# Refining a minibinder against an FMN reductase-like protein

The target was an NADPH-dependent FMN reductase-like domain-containing protein from unclassified Flavobacteriales, possibly a single domain of it: MITIISSTNRKNSFTKKLANTYNLLCKEFNMQSQIFDLQYLPQDFIFSCSYGRSTKEFDELLNKYFLKAEKYIFIIPEYNGTIPGILKALIDCADYKSFKSKKVSIVGVSSGRAGNIRGVDHLTSIFHHLGSEVFNINPKLSNINLSYKENELIDDKYLELIKNHLNQFNEY

The starting design was a 65-residue minibinder: QLAEQRAEERSLERQVARARAAANGSDPGSPEGKRNQRRFQKLSNDLLRARLRIVDTEEEIAAAS

Predicted complex (target, then binder):
């Protein structure tokens, strides 16, 4: 089971469109997959967690999308030069079993030239601390808005990159 | 819209199946084999895009309910 994390709570994001692409390609390659959209998170989860009390709803999400999965693909948009704050909050609230010994790959996404390279590096360091095995191929998808026309991914080079990334990560 | 999208998907599935068979049945190093691989790749991408359009339509319907 591969969980694909759409690492934003914004509606109609390119991050979610990429997650849908990864998910459909997993199905075509006979890989078991699911999408965790950060919009699923309870709006109060940070405060509940910060006072030492997780909710049943939050714990059920962690169990389904993290504990029962073996591999993660984090698709991360660039927020202020790095990962979104809600993603860091999720990581801080989850217990170590969500990440220890899990196989992870990270996909950086930006409208600029860098493909969120700093966010990919920061998240890699976070996962190494948590005991995750981070894959050596972590794509940085730059100028993502130019790869879409009217909500359709038109960039064949990015499609081929994604297919290759999935096949390599599935063997990991 | 959804019915037309699913019909397009089924048509592309048949085309992909034929293109896969042609690519598998030719020498990958030959000029014919290379053309067959490019056609298979193009049709596979067309099918993926058709399926993504179906996902978009299904999400729109779900958001409206």
């Amino acid at each position: 089971m591969i969980t694909i994390i759409s690492s934003t709570n914004r509606k109609n994001s390119f991050t979610k469109k990429l997650a849908n692409t990864y998910n459909l390609l997993c199905k075509e390659f006979n890989m078991q997959s699911q999408i965790f959209d950060l919009q699923y998170l309870p709006q109060d989860f940070i405060f509940s967690c910060s006072y030492g009390r997780s909710t049943k709803e939050f714990d059920e999400l962690l169990n389904k999308y993290f504990l029962k999965a073996e591999k993660y693909i984090f698709i991360i948009p660039e927020y202020n030069g790095t990962i979104p704050g809600i993603l860091k909050a999720l990581i801080d609230c989850a217990d170590y079993k969500s990440f220890k010994s899990k196989k992870v790959s990270i996909v950086g996404v930006s409208s600029g030239r860098a493909g969120n390279i700093r966010g990919v590096d920061h998240l890699t360091s976070i996962f190494h601390h948590l005991g995750s095995e981070v894959f050596n191929i972590n794509p940085k998808l730059s100028n993502i808005n130019l790869s879409y026309k009217e909500n359709e991914l038109i960039d064949d080079k990015y499609l081929e990159l994604i297919k290759n990334h999935l096949n390599q990560f599935n063997e990991y | 819209q959804l019915a037309e999208q699913r019909a397009e998907e089924r048509s592309l599935e048949r085309q992909v199946a034929r293109a896969r068979a042609a690519a598998n049945g030719s020498d990958p190093g030959s000029p014919e084999g290379k053309r067959n691989q490019r056609r298979f790749q193009k049709l596979s991408n067309d099918l993926l895009r058709a399926r993504l359009r179906i996902v978009d339509t299904e999400e729109e319907i779900a958001a409206a309910s």

The binder's second helix lay across target helices bearing Leu24, Leu25 and Leu159, and reached the loop around Glu152. Charged target residues, including Lys27, Glu28, Asp156, Glu160 and Lys163, bordered these leucines.

All structures and outcomes here are computed predictions, and none was measured. Each trial altered the template, meaning the best design so far, and was compared with it. Replaced residues always belong to the binder.

## Trial 1: Isoleucine for Arg51

Isoleucine in place of Arg51 scored far below the starting design. The arginine had only grazed the target's Leu24, yet the variant could not be placed with confidence. So faint a contact does not explain the loss.

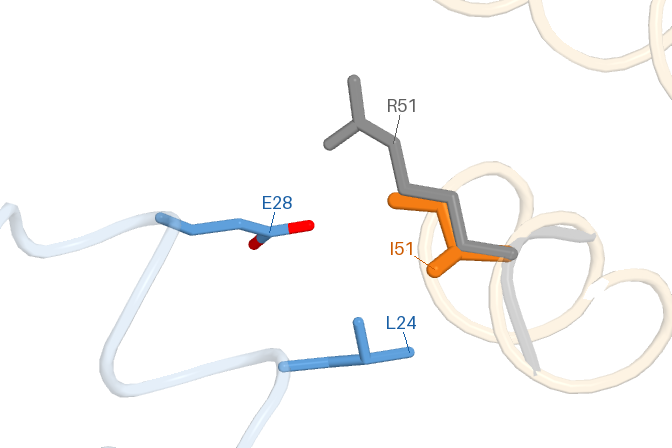
Isoleucine for Arg51 near Leu24 and Glu28, with the old side chain gray, the new one orange and target residues blue. Throughout, dashed lines are the polar contacts of just the one model drawn; a bond that most other predictions lack is treated as absent in the text.

## Trial 2: Glutamate for Pro31, lysine for Gln41

Glutamate in place of Pro31, with lysine in place of Gln41, was predicted to improve binding. Position 31 made no lasting target contact either way. Gln41 had brushed the target's Glu160 and Lys163, whereas lysine formed a salt bridge with Glu160. That pairing is a plausible cause, though neither replacement was tested alone. Both entered the template.

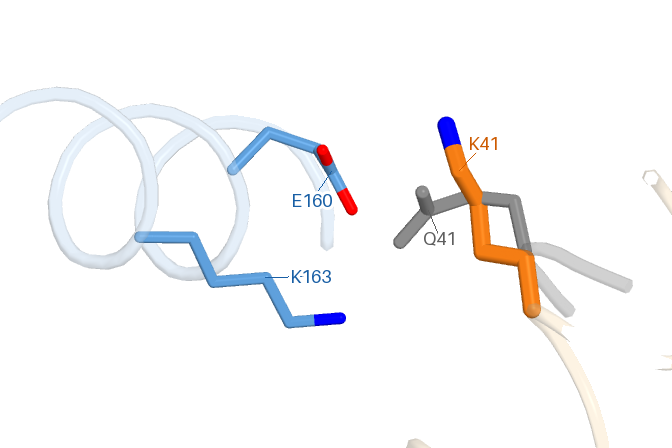
Lysine for Gln41, with the target's Glu160 and Lys163.

## Trial 3: Arginine for Asn45

With arginine in place of Asn45, predicted affinity decreased sharply. Asparagine had rested on the target's Leu159 and hydrogen-bonded to Lys163. The variant had no reliable binding mode, perhaps because arginine was too long for this spot.

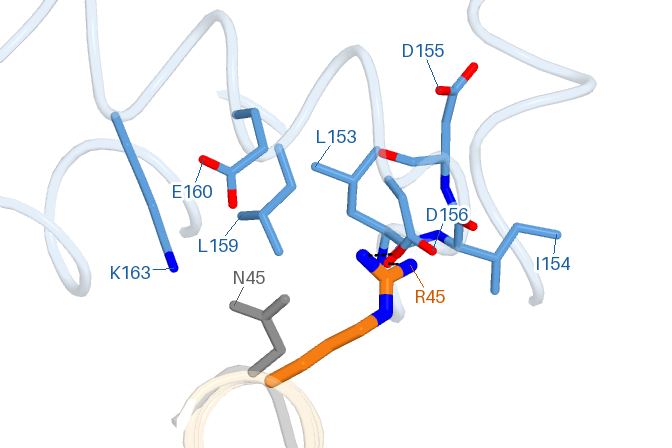
Arginine for Asn45, with target residues including Asp156, Leu159, Glu160 and Lys163.

## Trial 4: Glutamine for Arg49, threonine for Asp56

Glutamine in place of Arg49 and threonine in place of Asp56 together scored far below the template. Glutamine preserved the contact with the target's Glu152 and the hydrogen bond to the Leu153 backbone, but lost the salt bridge to Asp156. Threonine settled against Asn151. The missing charge is the likelier culprit, although the pair leaves that open.

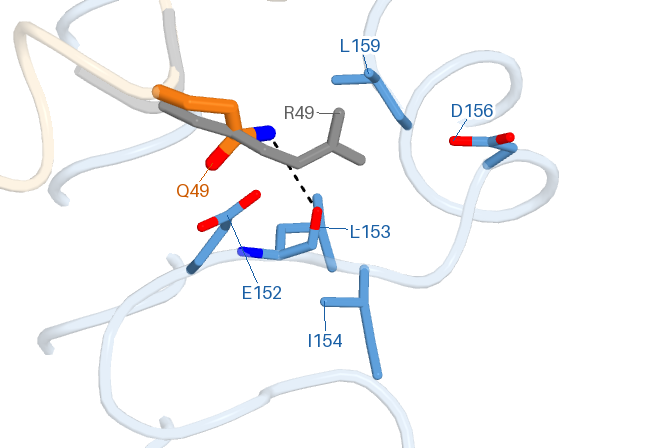
Glutamine for Arg49, with the target's Glu152, Leu153 and Asp156.

## Trial 5: Histidine for Asn45

Histidine in place of Asn45 made binding less likely, by the model. It hydrogen-bonded to the target's Asp156 and Glu160, but the bond to Lys163 disappeared, as did the binder's Lys41 bridge to Glu160. The larger ring may have gained contacts at its neighbor's expense.

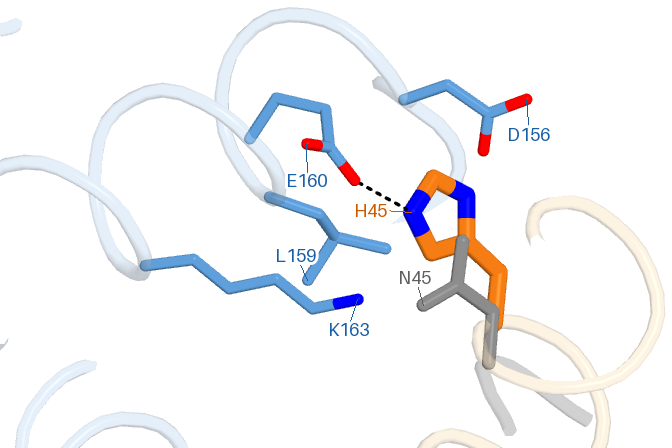
Histidine for Asn45, with the target's Asp156, Leu159, Glu160 and Lys163.

## Trial 6: Aspartate for Glu59

Aspartate in place of Glu59 was predicted to impair binding. Glutamate had made a salt bridge with the target's Lys16 and a hydrogen bond to Asn20. Aspartate, one carbon shorter, apparently lacked the reach and only skimmed Asn20.

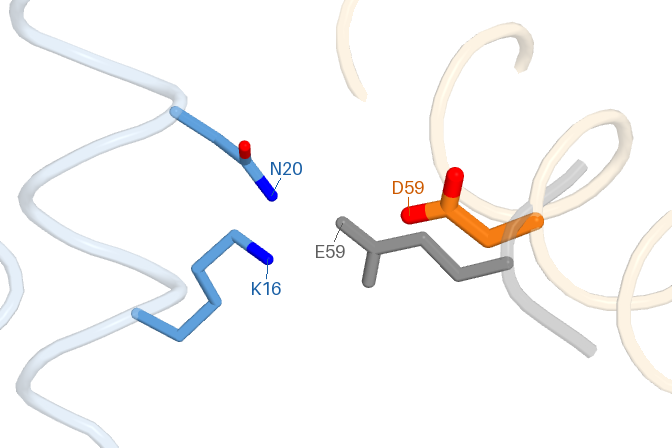
Aspartate for Glu59, with the target's Lys16 and Asn20.

## Trial 7: Tyrosine for Leu52, lysine for Asp56

Predicted affinity fell steeply with tyrosine in place of Leu52 and lysine in place of Asp56. Leucine had nestled against the target's Asn20, Thr21 and Leu24. Tyrosine hydrogen-bonded to Thr21 and the Leu153 backbone, while lysine found no steady partner. The binder shifted and its Arg49 lost its hold on Glu152, Leu153 and Asp156, possibly displaced by the ring.

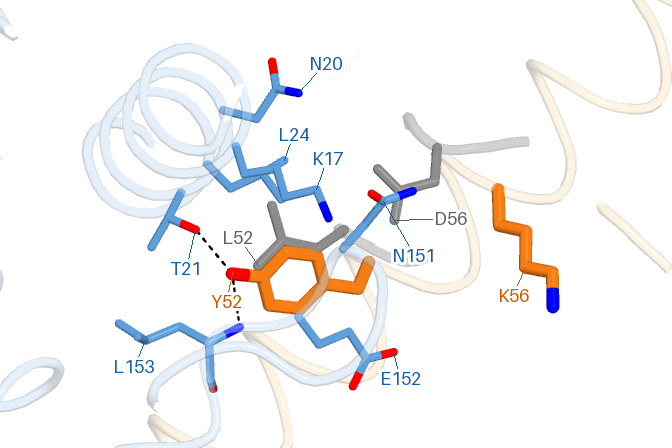
Tyrosine for Leu52 and lysine for Asp56, with the target's Thr21, Leu24, Glu152 and Leu153.

## Trial 8: Tyrosine for Arg49

Tyrosine in place of Arg49 scored far below the template. No dependable complex emerged. A rigid, neutral ring cannot reproduce arginine's salt bridge to the target's Asp156, which probably mattered.

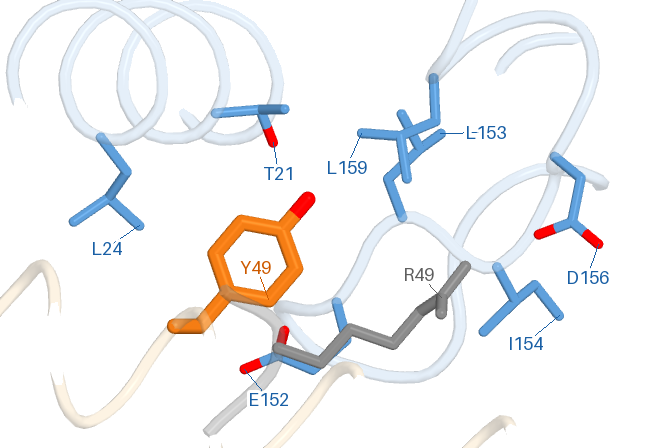
Tyrosine for Arg49, with the target's Glu152, Leu153 and Asp156.

## Trial 9: Arginine for Asp56

With arginine in place of Asp56, predicted affinity increased. Aspartate had hardly met the target's Lys17 and Asn151; arginine lay against Leu24 as the binder repositioned. The binder's Asn45 traded its hydrogen bond to Lys163 for one to Glu160, and its Glu59 now paired with Lys27. The gain may have come from this whole rearrangement. Arg56 joined the template.

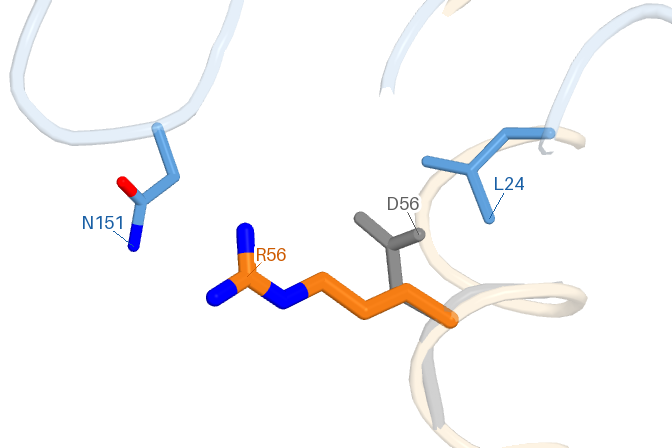
Arginine for Asp56, with the target's Leu24 and Asn151.

## Trial 10: Tryptophan for Arg53, aspartate for Glu59

Tryptophan in place of Arg53, combined with aspartate in place of Glu59, scored below the new template. Aspartate kept the salt bridge to the target's Lys27. Tryptophan touched and hydrogen-bonded to Glu152 but gave up the charge pairing there, a possible cause that this trial did not isolate.

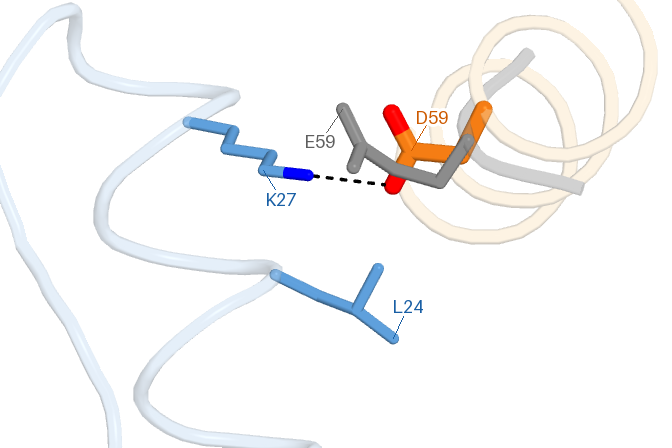
Aspartate for Glu59, with the target's Leu24 and Lys27.

## Trial 11: Phenylalanine for Arg56

Phenylalanine in place of Arg56 was predicted to impair binding severely. The ring left the target's Leu24 for Lys17, Asn20 and Asn151, and the binder's Asn45 returned from Glu160 to Lys163. The binder seemed to have slid back toward its earlier position.

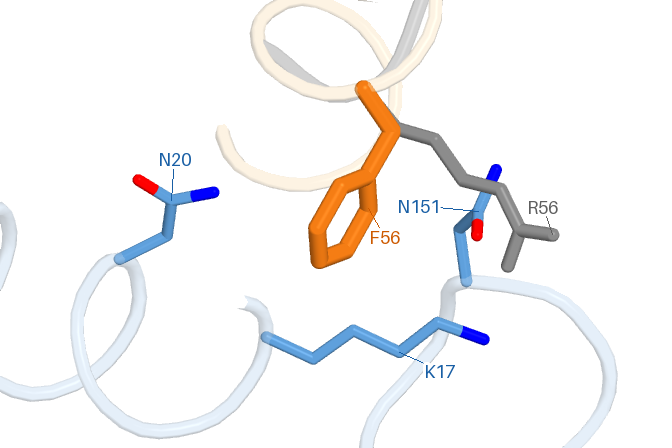
Phenylalanine for Arg56, with the target's Lys17, Asn20 and Asn151.

## Trial 12: Methionine for Arg56, glutamine for Glu59

Methionine in place of Arg56, alongside glutamine in place of Glu59, made binding much less likely, by the model. Methionine still covered the target's Leu24, so that contact alone was not enough. Glutamine lost the Lys27 salt bridge, and the binder's Asn45 let go of Glu160.

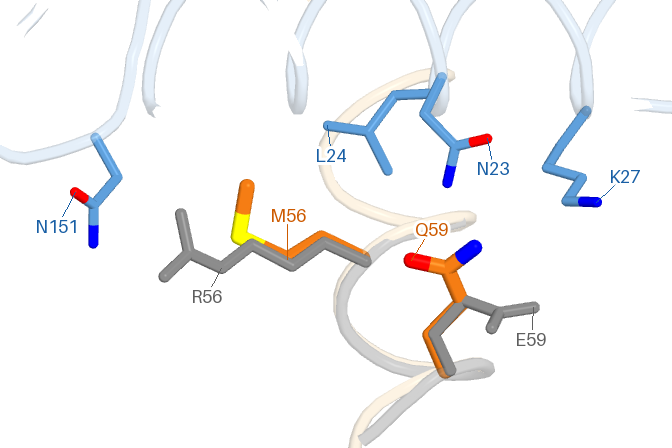
Methionine for Arg56 and glutamine for Glu59, with the target's Leu24 and Lys27.

## Trial 13: Asparagine for Arg53

Asparagine in place of Arg53 decreased predicted affinity. Short and neutral, it scarcely reached the target's Glu152. The binder's Arg49 took over the salt bridge to that glutamate, apparently without making up the loss.

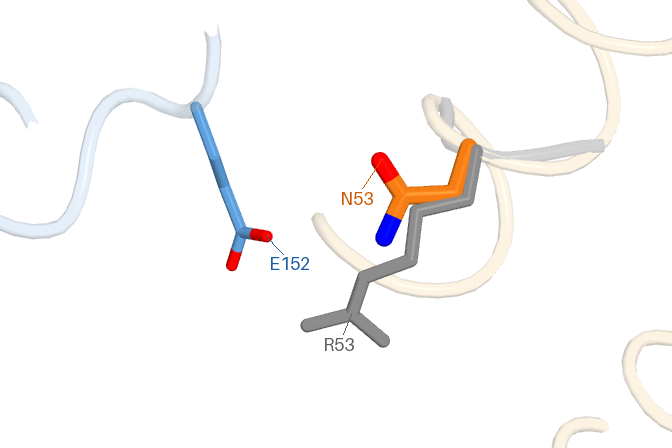
Asparagine for Arg53, with the target's Glu152.

## Trial 14: Aspartate for Asn45

Aspartate in place of Asn45 scored far below the template. Despite its similar shape, it exchanged an amide that had hydrogen-bonded to the target's Glu160 for a negative charge close to both Asp156 and Glu160. Repulsion is the natural reading.

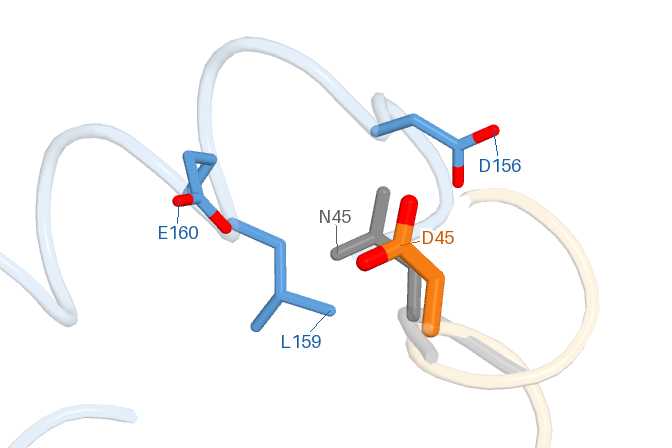
Aspartate for Asn45, with the target's Asp156, Leu159 and Glu160.

## Trial 15: Leucine for Val55, glutamine for Glu59

Leucine in place of Val55 and glutamine in place of Glu59 left predicted affinity about the same, and the template was retained. Leucine kept valine's contacts with the target's Lys27 and Glu28, but not with Leu24. Glutamine again lost the Lys27 salt bridge. Unless leucine compensated, that bridge was dispensable, which points to the loss of Arg56 in trial 12.

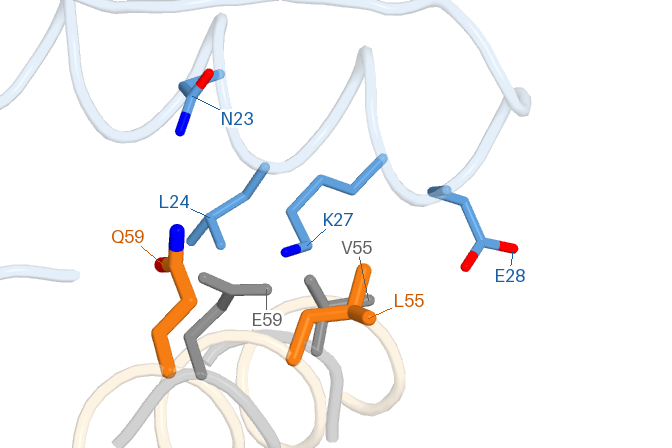
Leucine for Val55 and glutamine for Glu59, with the target's Leu24, Lys27 and Glu28.

## Trial 16: Lysine for Leu52

Lysine in place of Leu52 was predicted to impair binding greatly. Leucine had sat on the target's Leu24 and Leu25, a greasy surface where burying a charge would probably be costly. The variant's placement was uncertain.

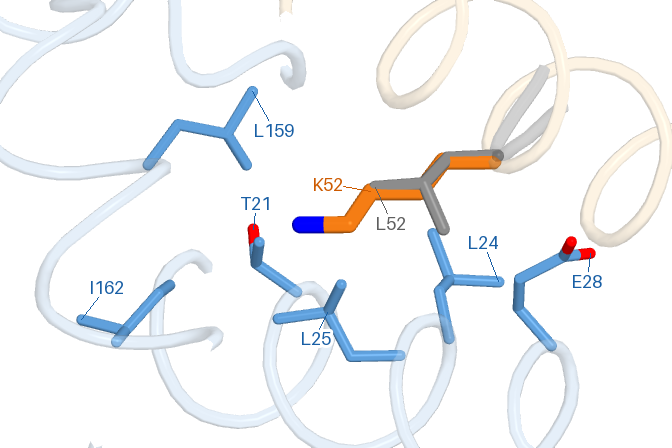
Lysine for Leu52, with target residues including Leu24, Leu25 and Leu159.

## Trial 17: Asparagine for Arg49

With asparagine in place of Arg49, the design was far less likely to bind, by the model. Arginine had lain against the target's Glu152 and Leu159 while pairing with Asp156. Asparagine offered neither its length nor its charge, and no convincing complex was found.

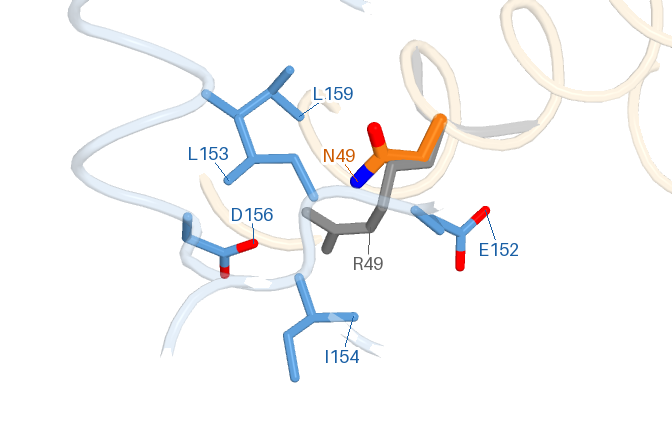
Asparagine for Arg49, with the target's Glu152, Asp156 and Leu159.

## Trial 18: Tyrosines for Arg53 and Arg56

Tyrosines in place of Arg53 and Arg56 scored far below the template. One arginine had paired with the target's Glu152 and the other had leaned on Leu24. The variant could not be positioned reliably, so the two effects could not be separated.

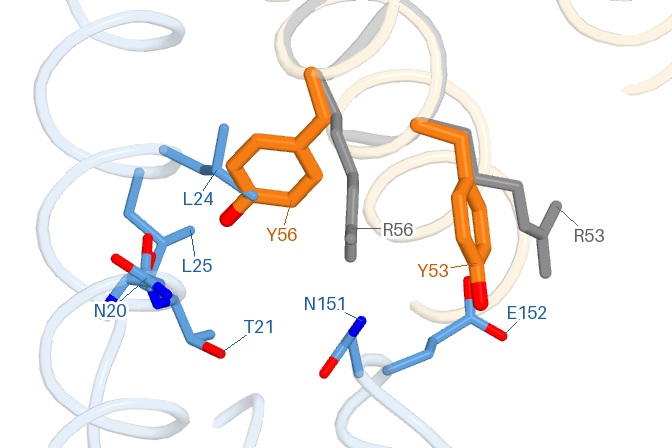
Tyrosines for Arg53 and Arg56, with the target's Leu24, Asn151 and Glu152.

## Trial 19: Threonine for Leu48, alanine for Val55

Threonine in place of Leu48, with alanine in place of Val55, greatly decreased predicted affinity. Threonine stayed on the target's Leu159 and hydrogen-bonded to Lys163 but no longer reached Leu25. Alanine left Lys27 and Glu28 and only brushed Leu24. Together, the smaller side chains probably surrendered too much nonpolar packing.

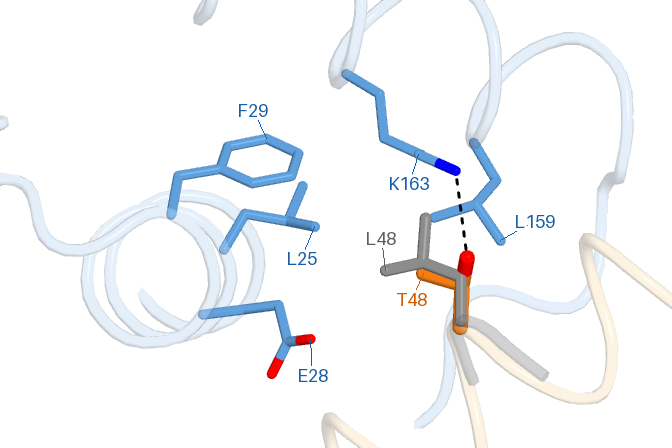
Threonine for Leu48, with the target's Leu25, Leu159 and Lys163.

## The final design

The best design came from trial 9 and carried Glu31, Lys41 and Arg56. It scored far above the start, with a confidently predicted interface.

Its sequence was: QLAEQRAEERSLERQVARARAAANGSDPGSEEGKRNQRRFKKLSNDLLRARLRIVRTEEEIAAAS

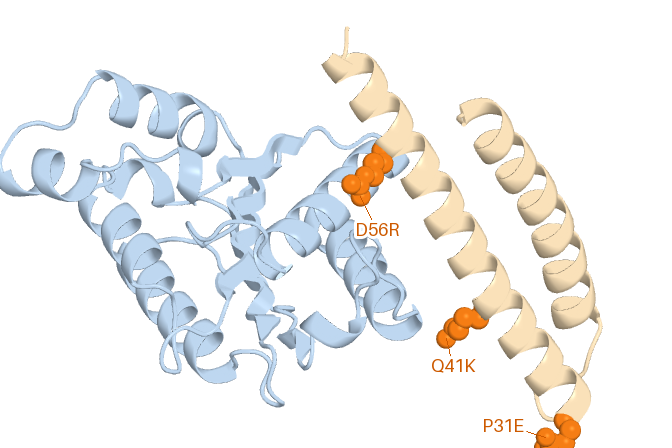
The final complex, with the target pale blue, the binder pale orange and side chains that differ from the start as orange spheres.

## What this target wants from a binder

The predictions favor an aliphatic center, with the binder's Leu48 and Leu52 covering the target's Leu24, Leu25 and Leu159, and Val55 beside them. Charge at 52 was disfavored, as was shrinking 48 and 55 together.

Around that center, they favor long, positive binder side chains facing the target's acids: Lys41 at Glu160, Arg49 at Asp156 and Arg53 at Glu152. Position 45 did best with small, neutral asparagine. Arginine was preferred at 56, against Leu24, and at 51, although its modest contacts do not show why. Glu59 paired with the target's Lys27 but appeared more negotiable in the final arrangement.

The predictions argue against negative charge or extra bulk at 45, and against trading the interface arginines for neutral residues. Every variant that introduced an aromatic ring scored below its template, even when it made new hydrogen bonds.